Substitutions in a minibinder against a DUF4180 domain

Target, a DUF4180 domain-containing protein from the Terrabacteria group: MTTTLETIHDVPVLMCAAEGGRIARESDALDLIGDAGYQGAGWVVVPVERFDEAFFELRTRVAGDIVQKFVQYGVRLAVIGDISRHTEASSSLRDFVRECNRGRQTWFLTDLDELRDRLRG

Starting binder, 75 residues: SAEAEARAQIAEAIRKTKELLETSVIKNSPEGKSWAKTYEEIVAAYEKGELPLDEILRRLLSLFKKAWKVAYLAQ

The two are predicted to dock like this:
Amino acid sequence: MTTTLETIHDVPVLMCAAEGGRIARESDALDLIGDAGYQGAGWVVVPVERFDEAFFELRTRVAGDIVQKFVQYGVRLAVIGDISRHTEASSSLRDFVRECNRGRQTWFLTDLDELRDRLRG
Amino acid sequence: SAEAEARAQIAEAIRKTKELLETSVIKNSPEGKSWAKTYEEIVAAYEKGELPLDEILRRLLSLFKKAWKVAYLAQ
């Protein structure tokens, strides 16, 4: 339930708590995107604990649908936490994560220190 | 206090939502008149004390987020 607006290297970032409702579908993404719009955040940061297994299974299209909504509304997404059990089990997910991390729209990062490093201008 | 914080949040939400709904993009949208009416109903309920403060805030934020998405896509 709780989000916090923070500024990291002059970038306004909406930080989601690890506890809270599951982010499982397009409507969950749209709620977070709207919150970002209300608070003027360009990034939403979501701990991996907020996602179900289906998000990390590309064949379900959950990740694709969610990421597409963030792209559509110009809000960037950072997923924070250890996803090695998923990337070790799926080469397609590993490739997807690698391609996302090469850009600046969607990041899969281990911790907040890595996020802060990447947002350094 | 918790009540003072809630009322401050509501005042901010009222200001932001009114400003957004008054933009030409929203006024010219198919939903604009319906959203303006919903806004007036929420503010009236707030002024009359008809709903808990957290419900007033939830409704204002929900309305803002719907309008914001339309305004963003129209840019």
């Amino acid at each position: 339930m709780t989000t916090t607006l923070e500024t990291i290297h002059d970038v306004p970032v909406l930080m989601c708590a690890a506890e809270g409702g599951r982010i499982a579908r397009e409507s969950d993404a749209l709620d977070l995107i709207g919150d970002a719009g209300y608070q003027g955040a360009g990034w939403v940061v979501v701990p991996v604990e907020r996602f179900d297994e289906a998000f990390f299974e590309l064949r379900t299209r959950v990740a694709g649908d969610i990421v597409q909504k963030f792209v559509q509304y110009g809000v960037r997404l950072a997923v924070i936490g250890d996803i090695s059990r998923h990337t070790e089990a799926s080469s397609s997910l590993r490739d997807f994560v690698r391609e996302c991390n090469r850009g600046r729209q969607t990041w899969f990062l281990t911790d907040l220190d890595e996020l802060r490093d990447r947002l350094r201008g | 206090s918790a009540e003072a914080e809630a009322r401050a949040q509501i005042a901010e939400a009222i200001r932001k939502t009114k400003e957004l709904l008054e933009t030409s993009v929203i006024k010219n949208s198919p939903e604009g008149k319906s959203w303006a009416k919903t806004y007036e109903e929420i503010v009236a309920a707030y002024e009359k004390g008809e709903l808990p403060l957290d419900e007033i805030l939830r409704r204002l934020l929900s309305l803002f987020k719907k309008a914001w998405k339309v305004a963003y896509l129209a840019q």

The site is largely helical. Binder helix 1 meets target Tyr38 through Ala13 and Lys16, while helix 4 lies across target Leu30, Gly34, Asp35, Gly37, Tyr38 and Tyr73. All structures and outcomes here are computed rather than measured. Each mutant is made from, and compared with, the incumbent, the best design so far. Substitutions always refer to the binder.

The predicted interface for K66Q+L73A is far worse than that of the starting design. Position 66 has no steady target contact either way. Binder Leu73 rests against target Tyr73, and alanine loses that contact, a likely cost.

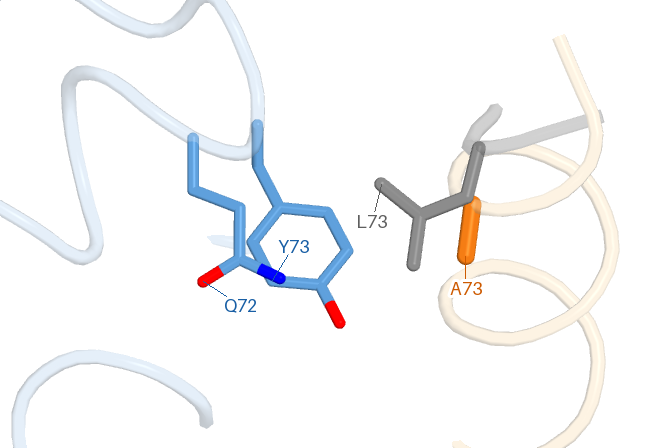
L73A near target Gln72 and Tyr73, with the old side chain gray, the new one orange and target residues blue. Dashes in these pictures mark polar contacts in a single prediction; some don't hold up in repeat predictions, and the text doesn't count them.

The binder is altered by K66Q+K69F, and its predicted grip tightens. Like the lysine, Phe69 contacts target Leu30 and Tyr73, but it also reaches Ile33 and Gly34. Binder Lys65 gains a hydrogen bond to the target's Asp31 backbone and stops packing against Asp35. An uncharged ring may suit this nonpolar patch, though neither substitution is tested alone. Both are carried forward.

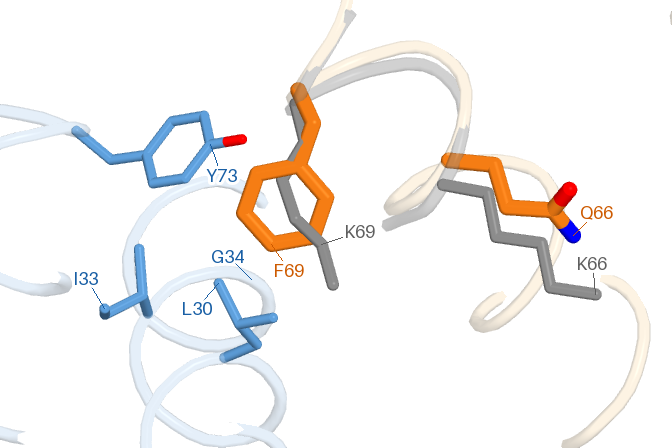
K69F and K66Q, with target Leu30, Ile33, Gly34 and Tyr73.

When E12I+F69I is introduced, predicted binding is greatly weakened. Position 12 only grazes target Tyr38, before and after. Ile69 keeps target Leu30 and Tyr73 but gives up Ile33 and Gly34. Binder Lys65 also loses its backbone hydrogen bond, and binder Trp68 slips off target Ile33 and Tyr73.

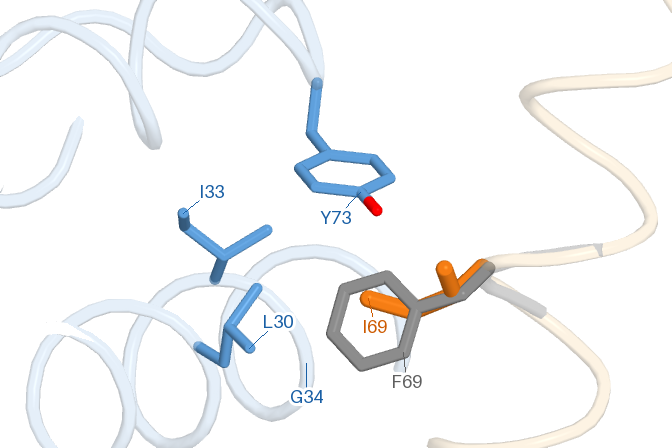
F69I, with target Leu30, Ile33, Gly34 and Tyr73.

With A13I+K65L in place, the binder is expected to bind far worse. It has no reliable pose, so new contacts are unknown. Leucine cannot replace the salt bridges from Lys65 to target Asp31 and Asp35, and isoleucine may crowd the spot where the Ala13 backbone hydrogen-bonds to target Tyr38.

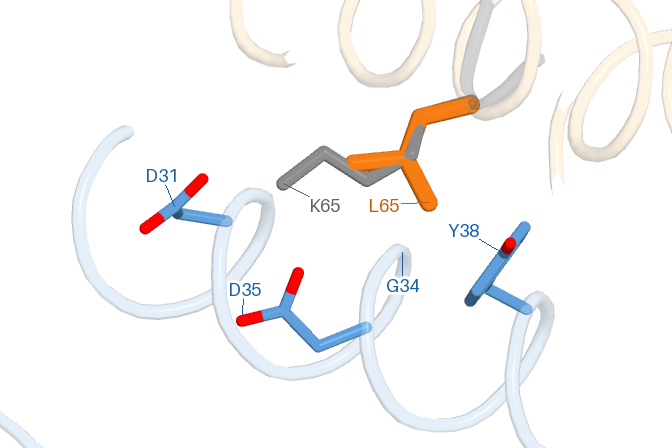
K65L laid onto the incumbent's pose, with target Asp31, Gly34, Asp35 and Tyr38.

Grafting F69L+A71G onto the incumbent improves its modelled grip, and both substitutions are kept. Leu69 contacts target Leu30 and Tyr73, just as Ile69 does, and binder Trp68 again leaves target Ile33 and Tyr73, so those losses cannot alone explain the isoleucine result. Here, binder Lys65 regains packing on target Asp35 and binder Leu73 picks up target Gln72. Leucine, which branches farther from the backbone than isoleucine, may seat the helix better. Gly71 makes no steady target contact, but could still contribute.

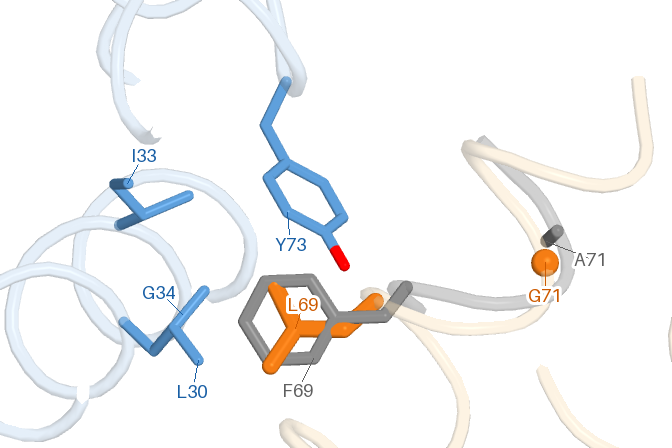
F69L and A71G, with target Leu30, Ile33, Gly34 and Tyr73.

For A13I+K16V, the computed interface is far poorer than the new incumbent's, and the pose is uncertain. Binder Lys16 lies against target Tyr38 and hydrogen-bonds to its backbone. Valine is short and has no side-chain donor, while Ile13 adds bulk beside the same tyrosine.

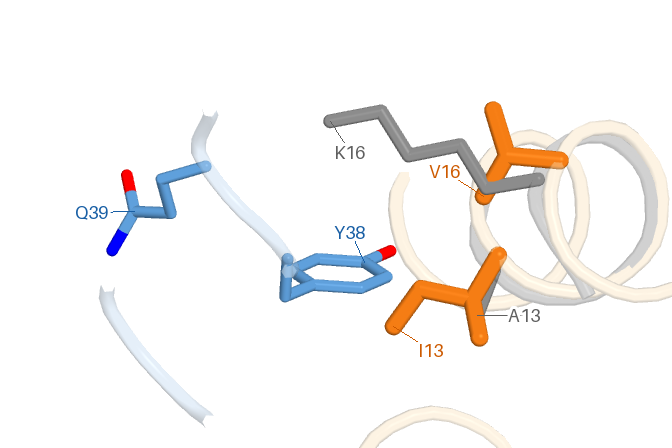
K16V and A13I laid onto the incumbent's pose, with target Tyr38 and Gln39.

Altering the binder by K16Y+F64V loosens its predicted grip sharply, leaving no dependable pose. Binder Phe64 covers target Gly37 and Tyr38. Glycine leaves a flat, exposed patch that a ring can fill and valine probably cannot. Tyr16, for its part, may be too rigid to reproduce the lysine's hydrogen bond.

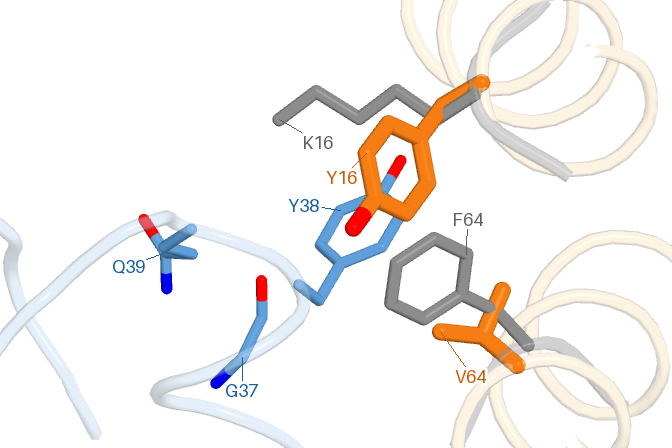
K16Y and F64V laid onto the incumbent's pose, with target Gly37, Tyr38 and Gln39.

Introducing K16Y+L69H greatly weakens modelled binding, and the binder cannot be placed with confidence. Phe64 is intact this time, but Lys16 is again missing, and a polar histidine replaces the leucine facing target Leu30 and Tyr73. Either could be responsible.

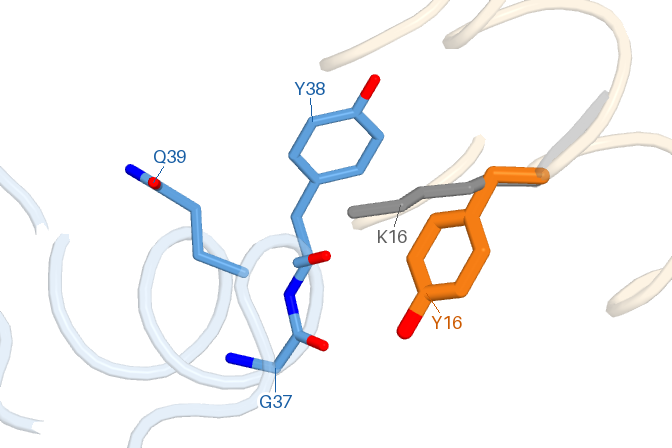
K16Y laid onto the incumbent's pose, with target Gly37, Tyr38 and Gln39.

With A13V+L73V, predicted binding is much poorer. Val13 leans on target Tyr38, but the backbone hydrogen bond made by Ala13 is gone. Binder Val73 keeps target Tyr73 and loses Gln72, and binder Phe64 comes off target Gly37. Extra bulk at 13 and shorter reach at 73 may together shift the binder.

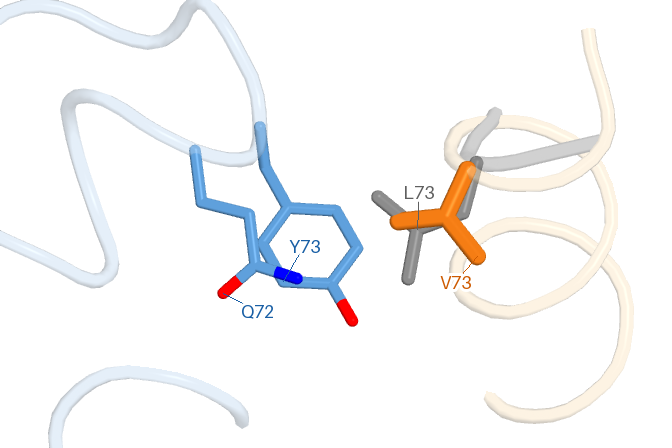
L73V, with target Gln72 and Tyr73.

Grafting on K16E+L73I greatly loosens the computed grip, and no trustworthy pose emerges. Glutamate reverses the charge at 16 and cannot donate the lysine's hydrogen bond to the target's Tyr38 backbone. Isoleucine matches leucine in size, but its shape may fit target Gln72 and Tyr73 less well.

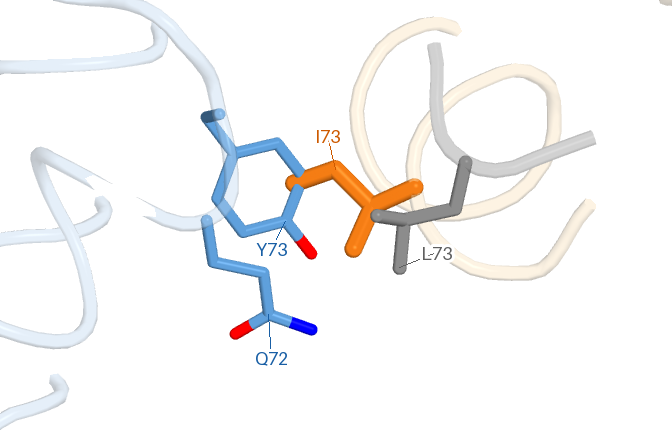
L73I laid onto the incumbent's pose, with target Gln72 and Tyr73.

The predicted interface for W68E+Y72F is far worse, with the pose unresolved. Binder Trp68 lies over target Gly37, and glutamate swaps its broad ring for a charge near an already acidic helix. That seems more disruptive than removing the hydroxyl from binder Tyr72, which contacts target Tyr73, but the two are not separated.

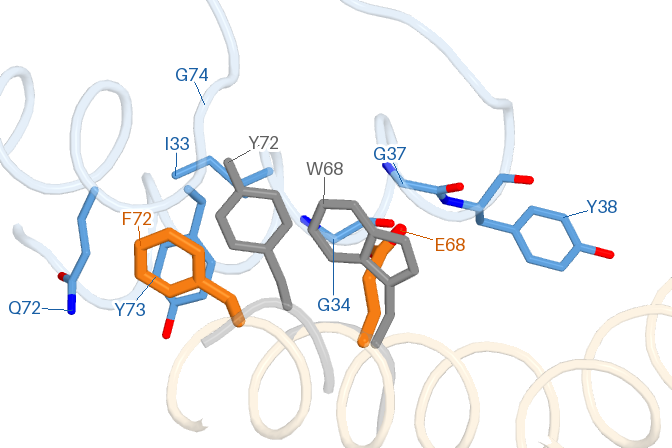
Y72F and W68E laid onto the incumbent's pose, with target Ile33, Gly34, Gly37, Tyr38, Gln72, Tyr73 and Gly74.

The binder is altered by F64A+L73Y, and its expected grip becomes far looser, with no convincing placement. Alanine removes the ring covering target Gly37 and Tyr38, while tyrosine may be too large for leucine's place against target Gln72 and Tyr73.

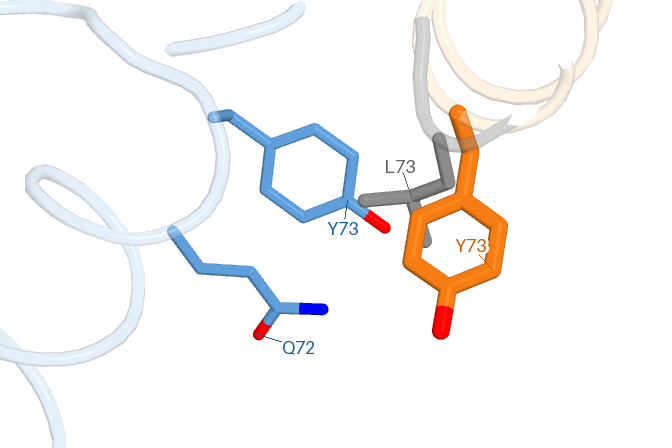
L73Y, with target Gln72 and Tyr73.

When K16S+L69Y is introduced, modelled binding drops steeply and the pose is in doubt. Serine is probably too short to reach the target's Tyr38 backbone. Phenylalanine is accommodated at 69 in an earlier incumbent, so any trouble from tyrosine may lie in bringing a hydroxyl near target Leu30.

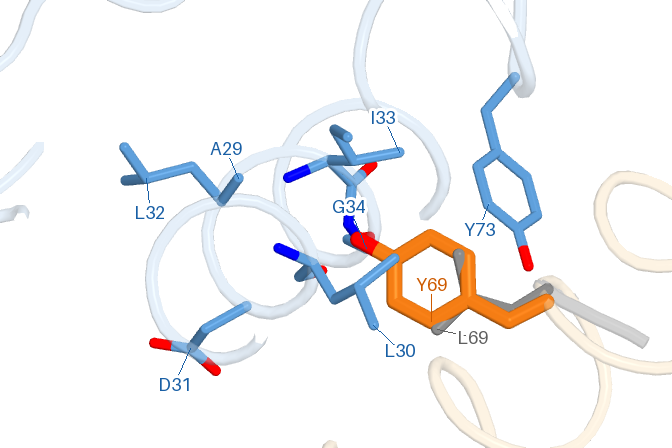
L69Y laid onto the incumbent's pose, with target Ala29, Leu30, Asp31, Leu32, Ile33, Gly34 and Tyr73.

With A2E+W68F in place, the binder is predicted to bind worse, though the drop is smaller than those above. Position 2 has no steady target contact in either form, and Phe68 still lies on target Gly37. The contacts do not explain the loss, although the smaller ring may cover less surface.

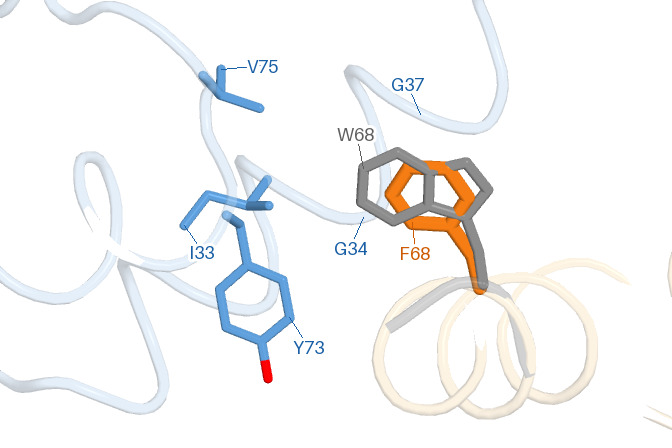
W68F, with target Ile33, Gly34, Gly37, Tyr73 and Val75.

Grafting K16I+K65N onto the incumbent severely loosens its predicted grip, and the pose cannot be trusted. Isoleucine cannot supply the side-chain hydrogen bond to target Tyr38. Asparagine, though polar, lacks the length and charge with which Lys65 bridges target Asp31 and Asp35.

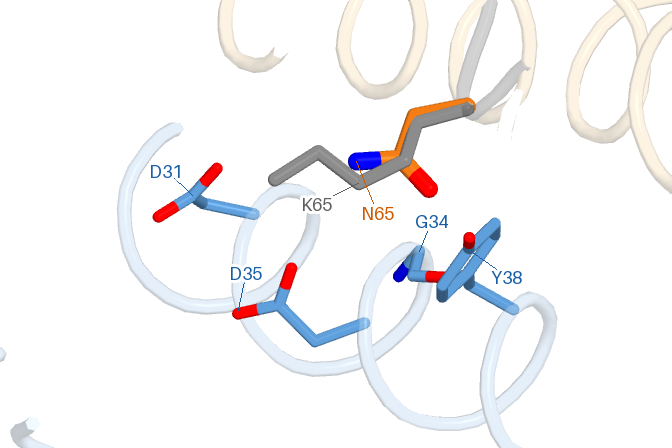
K65N laid onto the incumbent's pose, with target Asp31, Gly34, Asp35 and Tyr38.

For E12R+L73A, the computed interface is far worse than the incumbent's. Arg12, like the glutamate, only brushes target Tyr38. Binder Ala73 loses target Gln72 and scarcely reaches Tyr73. L73A now accompanies a large loss with two different partners, which suggests that the leucine matters.

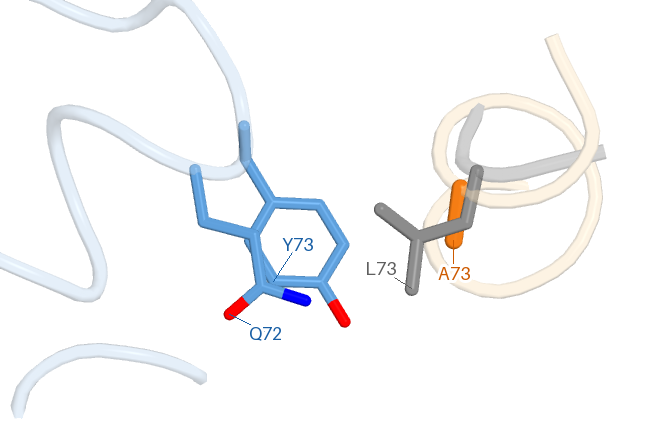
L73A, with target Gln72 and Tyr73.

The best design overall carries K66Q+K69L+A71G. It has a confidently modelled interface and is predicted to bind far better than the start.

Final binder: SAEAEARAQIAEAIRKTKELLETSVIKNSPEGKSWAKTYEEIVAAYEKGELPLDEILRRLLSLFKQAWLVGYLAQ

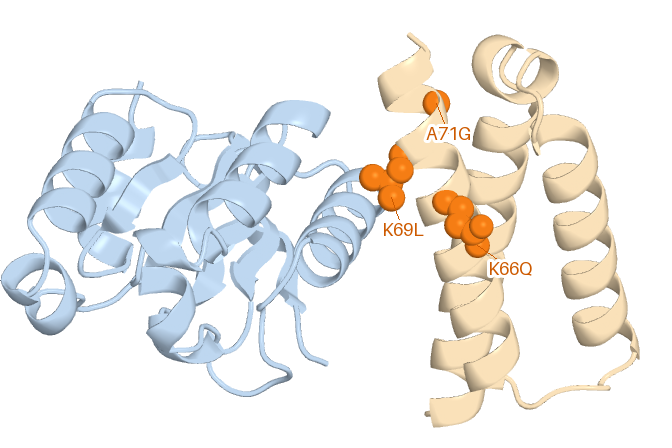
The final complex, with the target pale blue, the binder pale orange and side chains that differ from the start as orange spheres.

The predictions favor a binder that surrounds target Tyr38 and lays a mostly nonpolar helix face across to target Tyr73. Around Tyr38, they favor a small Ala13, a long hydrogen-bond donor in Lys16, and packing from Leu61 (never varied) and Phe64. Target Gly37 appears to want broad rings, Phe64 and Trp68, while target Asp31 and Asp35 want the positive charge of Lys65. Around target Leu30, Gln72 and Tyr73, the favored binder residues are Leu69, Tyr72 and Leu73, with phenylalanine also workable at 69.

The predictions argue against added bulk at 13, replacing either Lys16 or Lys65, shrinking the rings at 64 and 68, using isoleucine or a polar ring at 69, and changing the size or branching of Leu73. Because every mutant pairs two substitutions, these preferences are inferences, best supported where different pairings agree, as at 13, 16 and 73.